Here is our target, a chagasin-domain protein of the I42 proteinase inhibitor family from Chloroflexales: MVVTLPPASPEVTLAVGQVIRLIPPQDAAGWNISYSDDILTMLTAADQVDHPGDTGWQLRAIRPGQTDAMVTSRPEPCPTSQPCSPPVMQFTLSVIVRT

And here is the starting binder, a nanobody: QVQLQESGGGLVQAGGSLTLSCAVSGLTFRLKVMGWFRQAPGKEREFVAAIKLSDDKTYYTDSVKGRFTISRDNAKNTVFLQMNSLKPEDTAVYYCAASLLVSVRGYDPRFPWKYWGQGTQVTVSS

A model of the two together, with the target as the first chain:
Amino acid sequence: MVVTLPPASPEVTLAVGQVIRLIPPQDAAGWNISYSDDILTMLTAADQVDHPGDTGWQLRAIRPGQTDAMVTSRPEPCPTSQPCSPPVMQFTLSVIVRT
Amino acid sequence: QVQLQESGGGLVQAGGSLTLSCAVSGLTFRLKVMGWFRQAPGKEREFVAAIKLSDDKTYYTDSVKGRFTISRDNAKNTVFLQMNSLKPEDTAVYYCAASLLVSVRGYDPRFPWKYWGQGTQVTVSS
């Protein structure tokens, strides 16, 4: 299953063993993803998770249950000589895993 | 539900040490990450440290690296923050926080911290 963010539906349902690919918008320098590692496991390699590109994150459903997958943009660091409050984008997908 | 209760705050002179404790109670088996935040008067709450409960991997904000250590006891119901070489700039209310999620990168205020304690005051005098 492939989901581009922002998602068309706030919720998706997976079977155990199914893979979801979450594709963040390509207009930010980097993204972070948070989820329950009891429910989903990250398949994307550790050196690519910070910058998944248009391939996105690949996660496998490993246990029945529900988790949020929360995706947050990382703003560029503020210059030390100039205070700033860069905008942060955040998307939440509810992932339900069935037997 | 999960309840968090901080203790161990107080007044200490610069260069001194304190250990903060966070007692965790309730439905704790789903917790994935514990952390510490602090808030000085007139400032935004800032991330201090976190520990991932599955492997005890630790994360620190730069200003406390080498001085503060986050840990937990083997019963996994208490998380500690050992604070050494304290500075007046460390004066703040310290909050324990917990989450049901893990992050692929690091932990900061935008990470989904679901449970919060009431805070404990730490005052470092010069």

The site centered on the target's strand from Trp31 to Ser34 and the loop running on to Asp38. The nanobody's CDR3 lay along that strand, while its CDR1 residue Lys32 formed salt bridges with the target's Asp37 and Asp38. All structures and binding outcomes here were computed, and none was measured.

Numbering is sequential, without an antibody scheme. Mutations and residues from 100 upward belong to the binder; lower numbers are the target's unless I say otherwise.

We began with G106Y and R110Y, for which we expected stronger binding than the starting design's. Arg110 had rested on Pro75 and Val88, and Tyr110 lay against Thr72 and Val88. Gly106 had grazed Asn32, while Tyr106 found no lasting partner. With credit undivided between the mutations, this became the current lead.

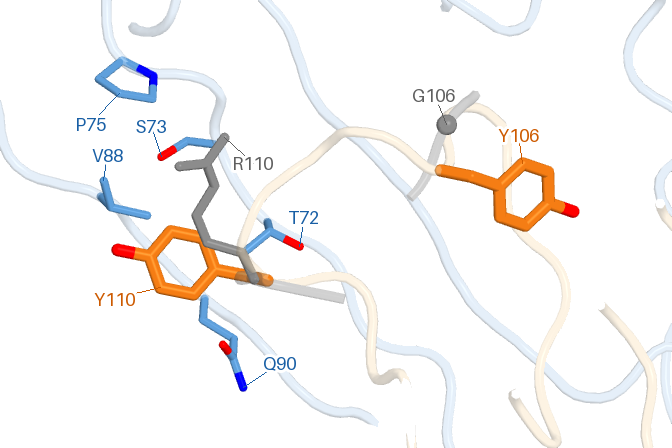
R110Y and G106Y near the target's Thr72, Pro75 and Val88, with old side chains gray, new ones orange and target residues blue. Throughout, dashed lines are the polar contacts of just the one model drawn; the text follows the consensus of the predictions, so the two can differ.

The F111L variant was built from that lead and was the stronger predicted binder. Phe111 had leaned on Ser34, whereas leucine settled against Met70 and Gln90, perhaps helped by nonpolar contact with the methionine. We carried it forward.

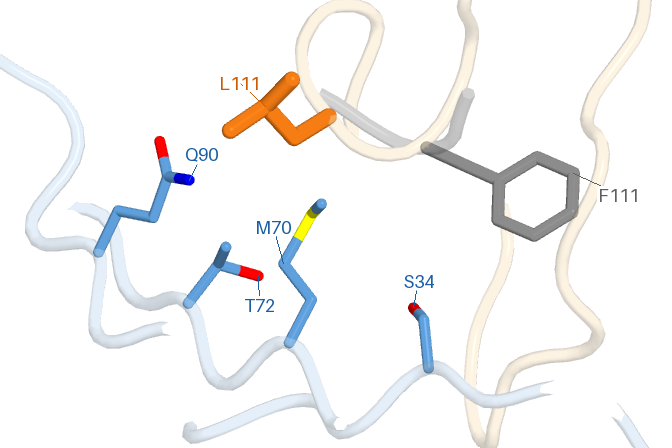
F111L beside the target's Ser34, Met70 and Gln90.

With V102Y, S103N, V104I and R105K, the modelled interface was far worse than the current lead's. No reliable pose emerged. The original residues had hydrogen-bonded along the strand, with the valines pairing backbone to backbone with Tyr35 and Ile33. Larger side chains may have crowded that pairing, but no single mutation could be blamed.

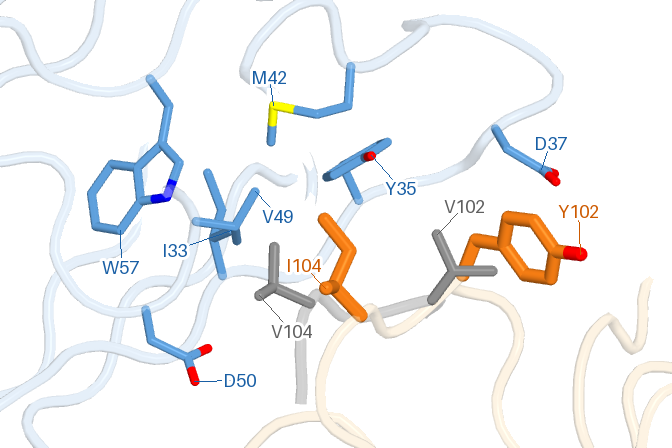
V102Y and V104I near the target's Ile33, Tyr35 and Val49.

Introducing P109D lowered predicted binding. Neither proline nor aspartate held a target contact, but the pose shifted, and the binder's Glu44 lost its salt bridge to Arg74. Removing a rigid proline may have altered the loop's shape.

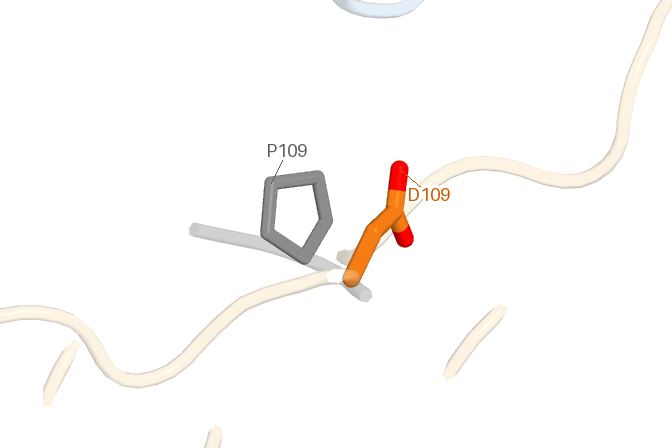
P109D, with no target residue near enough to draw.

The S103R variant looked like a much worse binder in the model. Arginine retained serine's hydrogen bond to Ser34 and also pressed against Asn32, but the binder moved and Val104 lost its backbone pairing with Ile33. The long side chain probably fitted poorly so close to the strand.

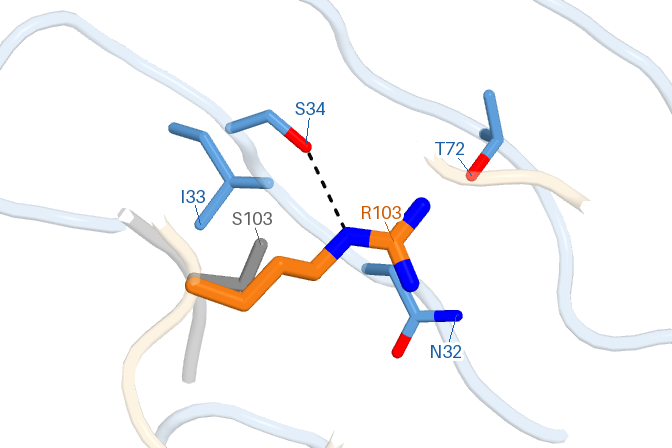
S103R beside the target's Asn32, Ile33 and Ser34.

For V104S, R105N, Y110L and W113Y together, we expected far weaker binding. Ser104 added hydrogen bonds, but Asn105 gave up arginine's salt bridge to Asp50, and Leu110 lost tyrosine's hydrogen bond to Arg74. Position 113 stayed off the target. The missing charge pair was one plausible cause.

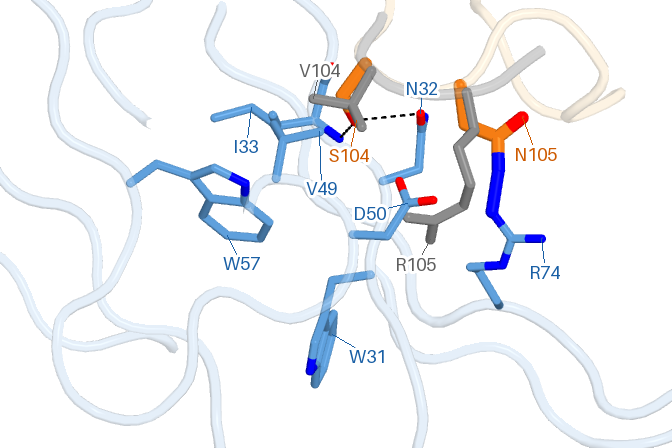
V104S and R105N near the target's Asn32, Ile33 and Asp50.

The next variant combined V104S, P109D, Y110I and L111F, and was the stronger predicted binder. Ser104 kept valine's backbone pairing while hydrogen-bonding to Asn32 and the Ile33 backbone. Asp109 now formed a salt bridge with Arg74 and hydrogen bonds with Asn32 and Thr72. Ile110 made no stable contact, and Phe111 touched only Gln90.

Notice that P109D had hurt on its own. Perhaps removing Tyr110 from Arg74 made room for it, though the trial didn't isolate that. All four mutations entered the current lead.

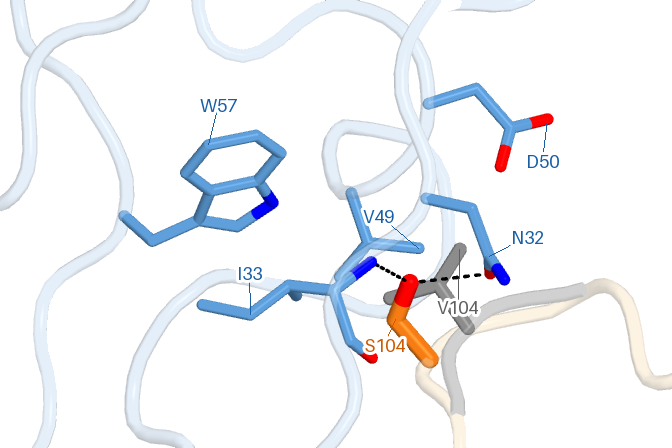
V104S beside the target's Asn32, Ile33 and Val49.

With R105E, the computed interface was worse than the current lead's. The backbone hydrogen bond to Asn32 survived, but the salt bridge with Asp50 became a meeting of negative charges, which presumably repelled each other.

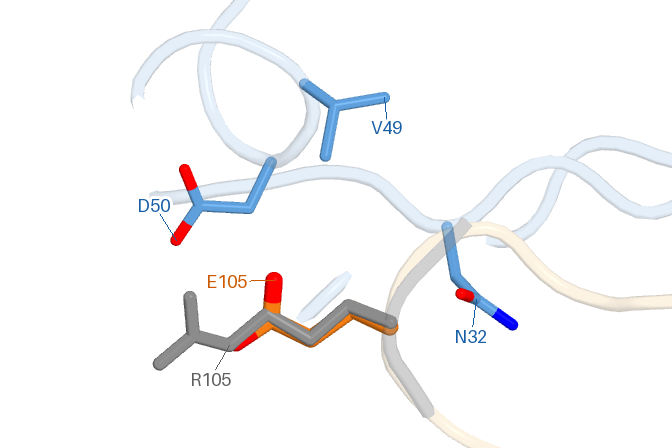
R105E beside the target's Asn32 and Asp50.

Introducing V102W and S104A sharply lowered predicted binding, leaving no dependable pose. Val102 had nestled against Tyr35 and Asp37, where tryptophan may have been too bulky, and alanine lacked Ser104's hydrogen-bonding hydroxyl. Either could have mattered.

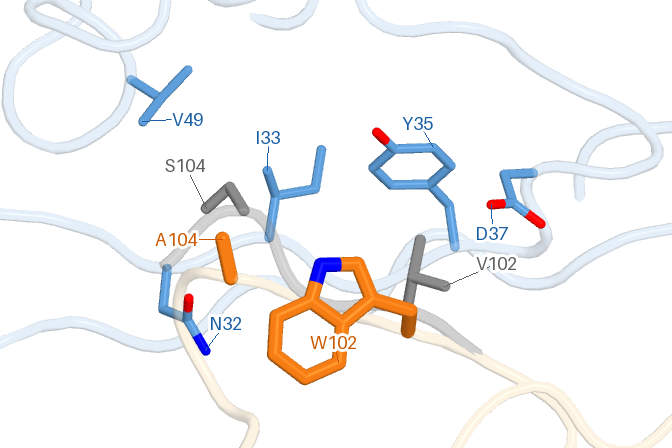
V102W and S104A, laid onto the earlier pose, near the target's Asn32, Ile33 and Tyr35.

The Y106L variant looked like a worse binder in the model. By now Tyr106 lay against Asn32 and Arg74, and leucine kept only the backbone hydrogen bond to Asn32. A flat aromatic ring probably suited those planar side chains better.

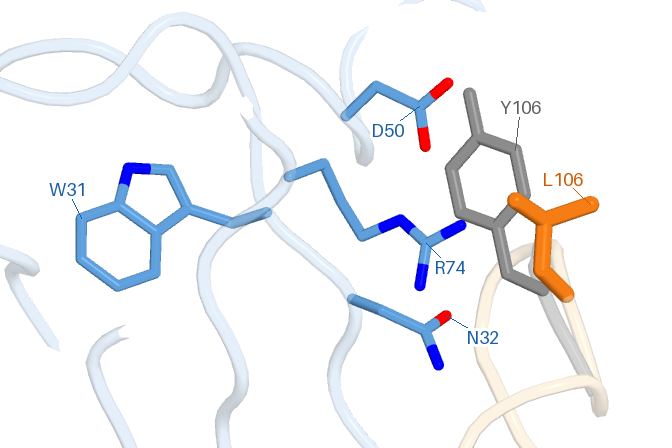
Y106L near the target's Asn32 and Arg74.

For L101V, we expected much weaker binding. Leu101 had spanned Ser34, Tyr35, Ser36 and Met70, but valine reached only Tyr35. It was apparently too short to cover the patch.

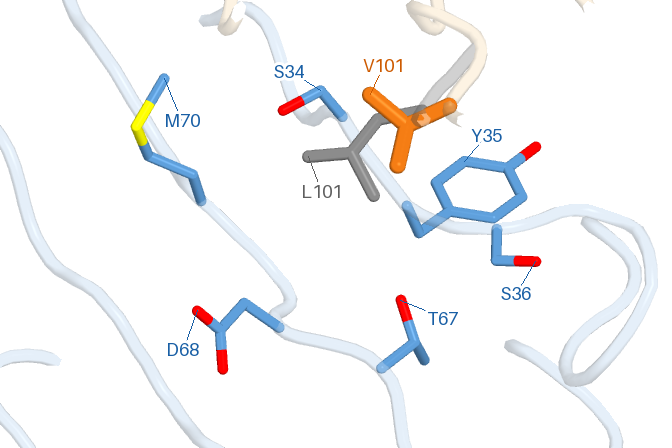
L101V near the target's Ser34, Tyr35, Ser36 and Met70.

The variant with K32D and Y106R was by far the weaker predicted binder, with no trustworthy pose. The binder's Lys32 had paired with Asp37 and Asp38, and Tyr106 had lain against Arg74. Each mutation could therefore have brought like charges together.

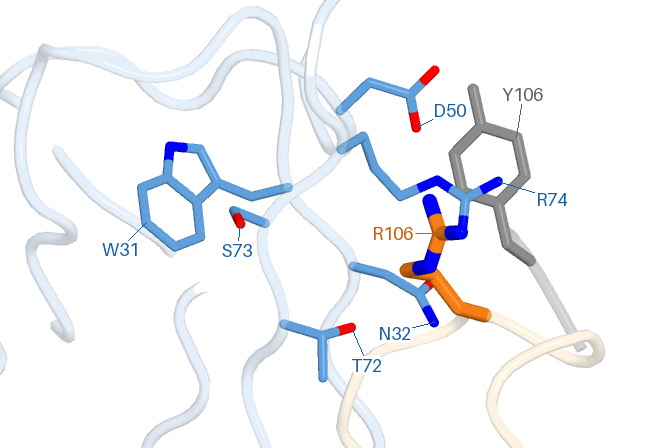
Y106R, laid onto the earlier pose, near the target's Asn32, Asp50 and Arg74.

With L101E, the modelled interface was far worse than the current lead's. Of leucine's partners, glutamate kept only Tyr35, and the pose shifted. A carboxylate was probably ill suited to a partly buried spot beside Met70.

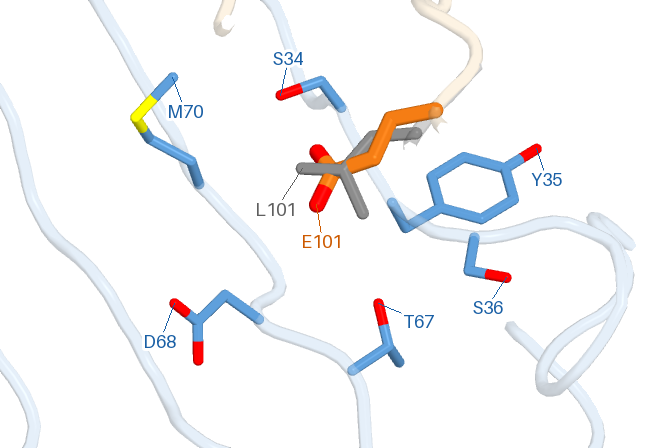
L101E near the target's Ser34, Tyr35 and Met70.

Introducing F29D, L101F, S104V and W113Y left predicted binding about the same. Phe101 covered leucine's patch and reached Asp68, while Val104 preserved the backbone pairing but lacked serine's extra hydrogen bonds. The binder's positions 29 and 113 made no persistent contact. Gains and losses may have cancelled, and the current lead stayed.

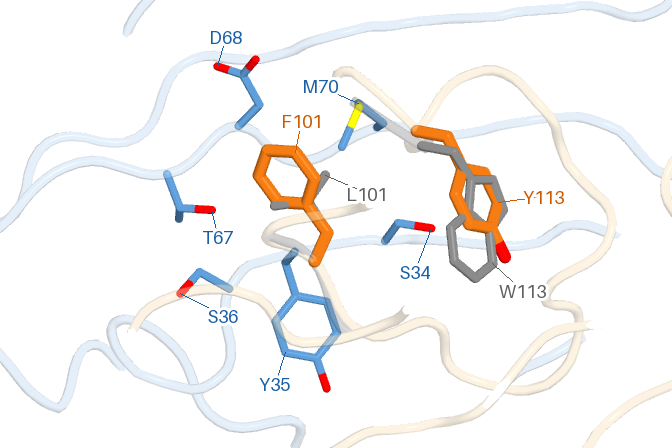
L101F and W113Y, with the target's Tyr35, Asp68 and Met70.

The variant with R105D and P112Y looked like a much worse binder in the model. Asp105 lost the Asp50 salt bridge and only brushed Asn32 and Arg74. Tyr112 kept proline's contact with Ser34 but lost Met70. The charge reversal echoed R105E, though either mutation could have contributed.

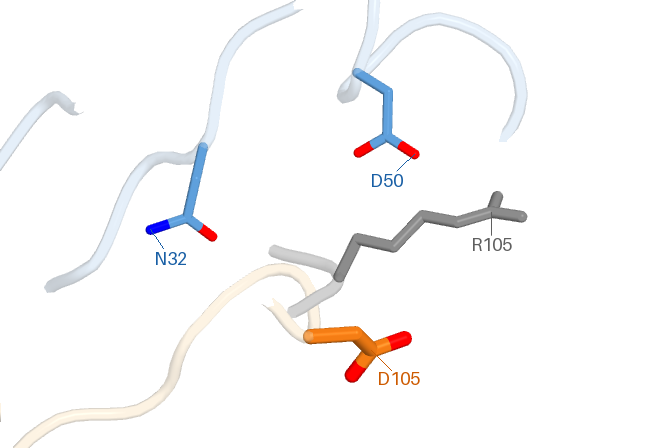
R105D near the target's Asn32 and Asp50.

For L100N, L101M, I110P and K114P, we expected far weaker binding. Met101 missed Ser36 and Met70, while positions 100 and 114 remained marginal. Pro110 gained contact with Thr72 and Gln90, but its neighbor Asp109 lost its hold on Asn32, Thr72 and Arg74. The new prolines may have reshaped the loop.

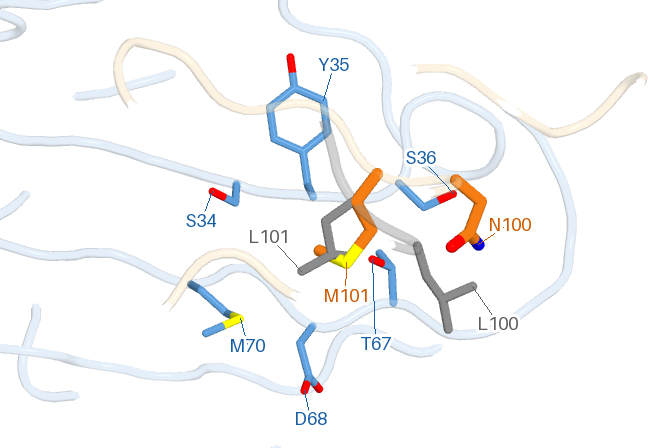
L101M and L100N near the target's Ser34, Ser36 and Met70.

The V102A variant was much the weaker predicted binder, yielding no convincing pose. Alanine could in principle still pair with the Tyr35 backbone, so valine's packing against Tyr35 and Asp37, or its preference for strand geometry, probably mattered.

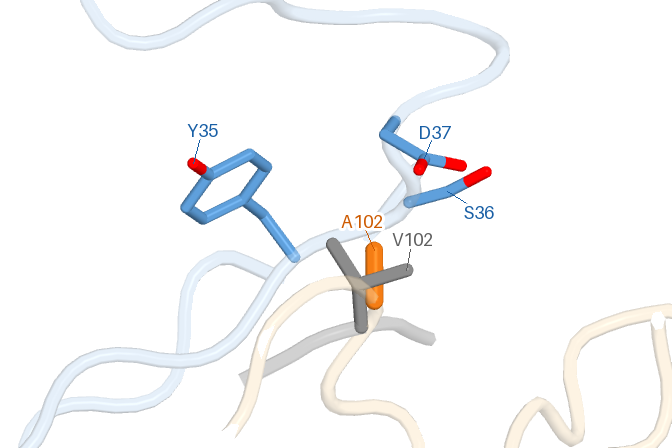
V102A beside the target's Tyr35, Ser36 and Asp37.

With W113Y alone, the computed interface was better than the current lead's. Neither ring made sustained contact with the target, so the contacts didn't explain the gain. We kept it.

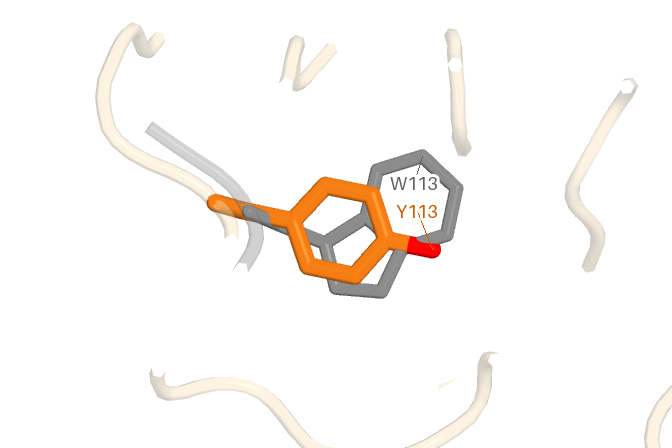
W113Y, with no target residue near enough to draw.

That variant was the best overall, predicted to bind far better than the start and with a confidently modelled interface. It carried V104S, G106Y, P109D, R110I and W113Y, with position 111 back at phenylalanine.

Here is its sequence: QVQLQESGGGLVQAGGSLTLSCAVSGLTFRLKVMGWFRQAPGKEREFVAAIKLSDDKTYYTDSVKGRFTISRDNAKNTVFLQMNSLKPEDTAVYYCAASLLVSSRYYDDIFPYKYWGQGTQVTVSS

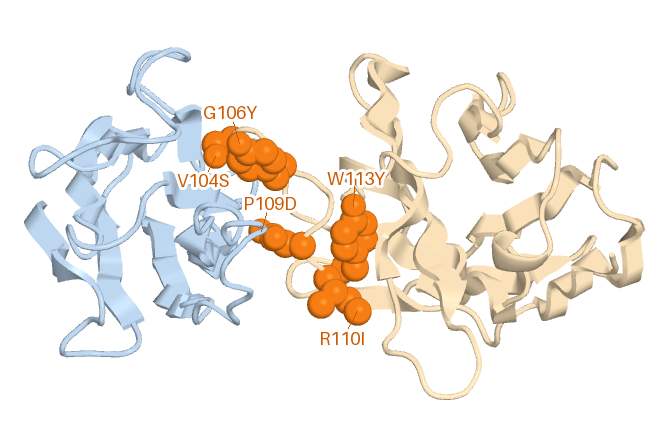
The final complex, with the target pale blue, the binder pale orange and side chains that differ from the start as orange spheres.

So what does this target want? The predictions favored a CDR3 that paired its backbone with Ile33 and Tyr35, using compact side chains: valine at 102, serine at 103, and serine or valine at 104. Position 101 needed a nonpolar residue that reached Met70, such as leucine or possibly phenylalanine. Position 106 preferred tyrosine against Asn32 and Arg74, while Phe111 and Pro112 covered Gln90, Ser34 and Met70.

Around that core, the predictions favored complementary charges: the binder's Lys32 facing Asp37 and Asp38, Arg105 facing Asp50, and Asp108 and Asp109 facing Arg74, although Asp109 reached it only alongside other mutations. They argued against reversing the charge at 105, shortening or charging 101, shrinking 102, and forcing bulky side chains into the stretch that followed the target's strand.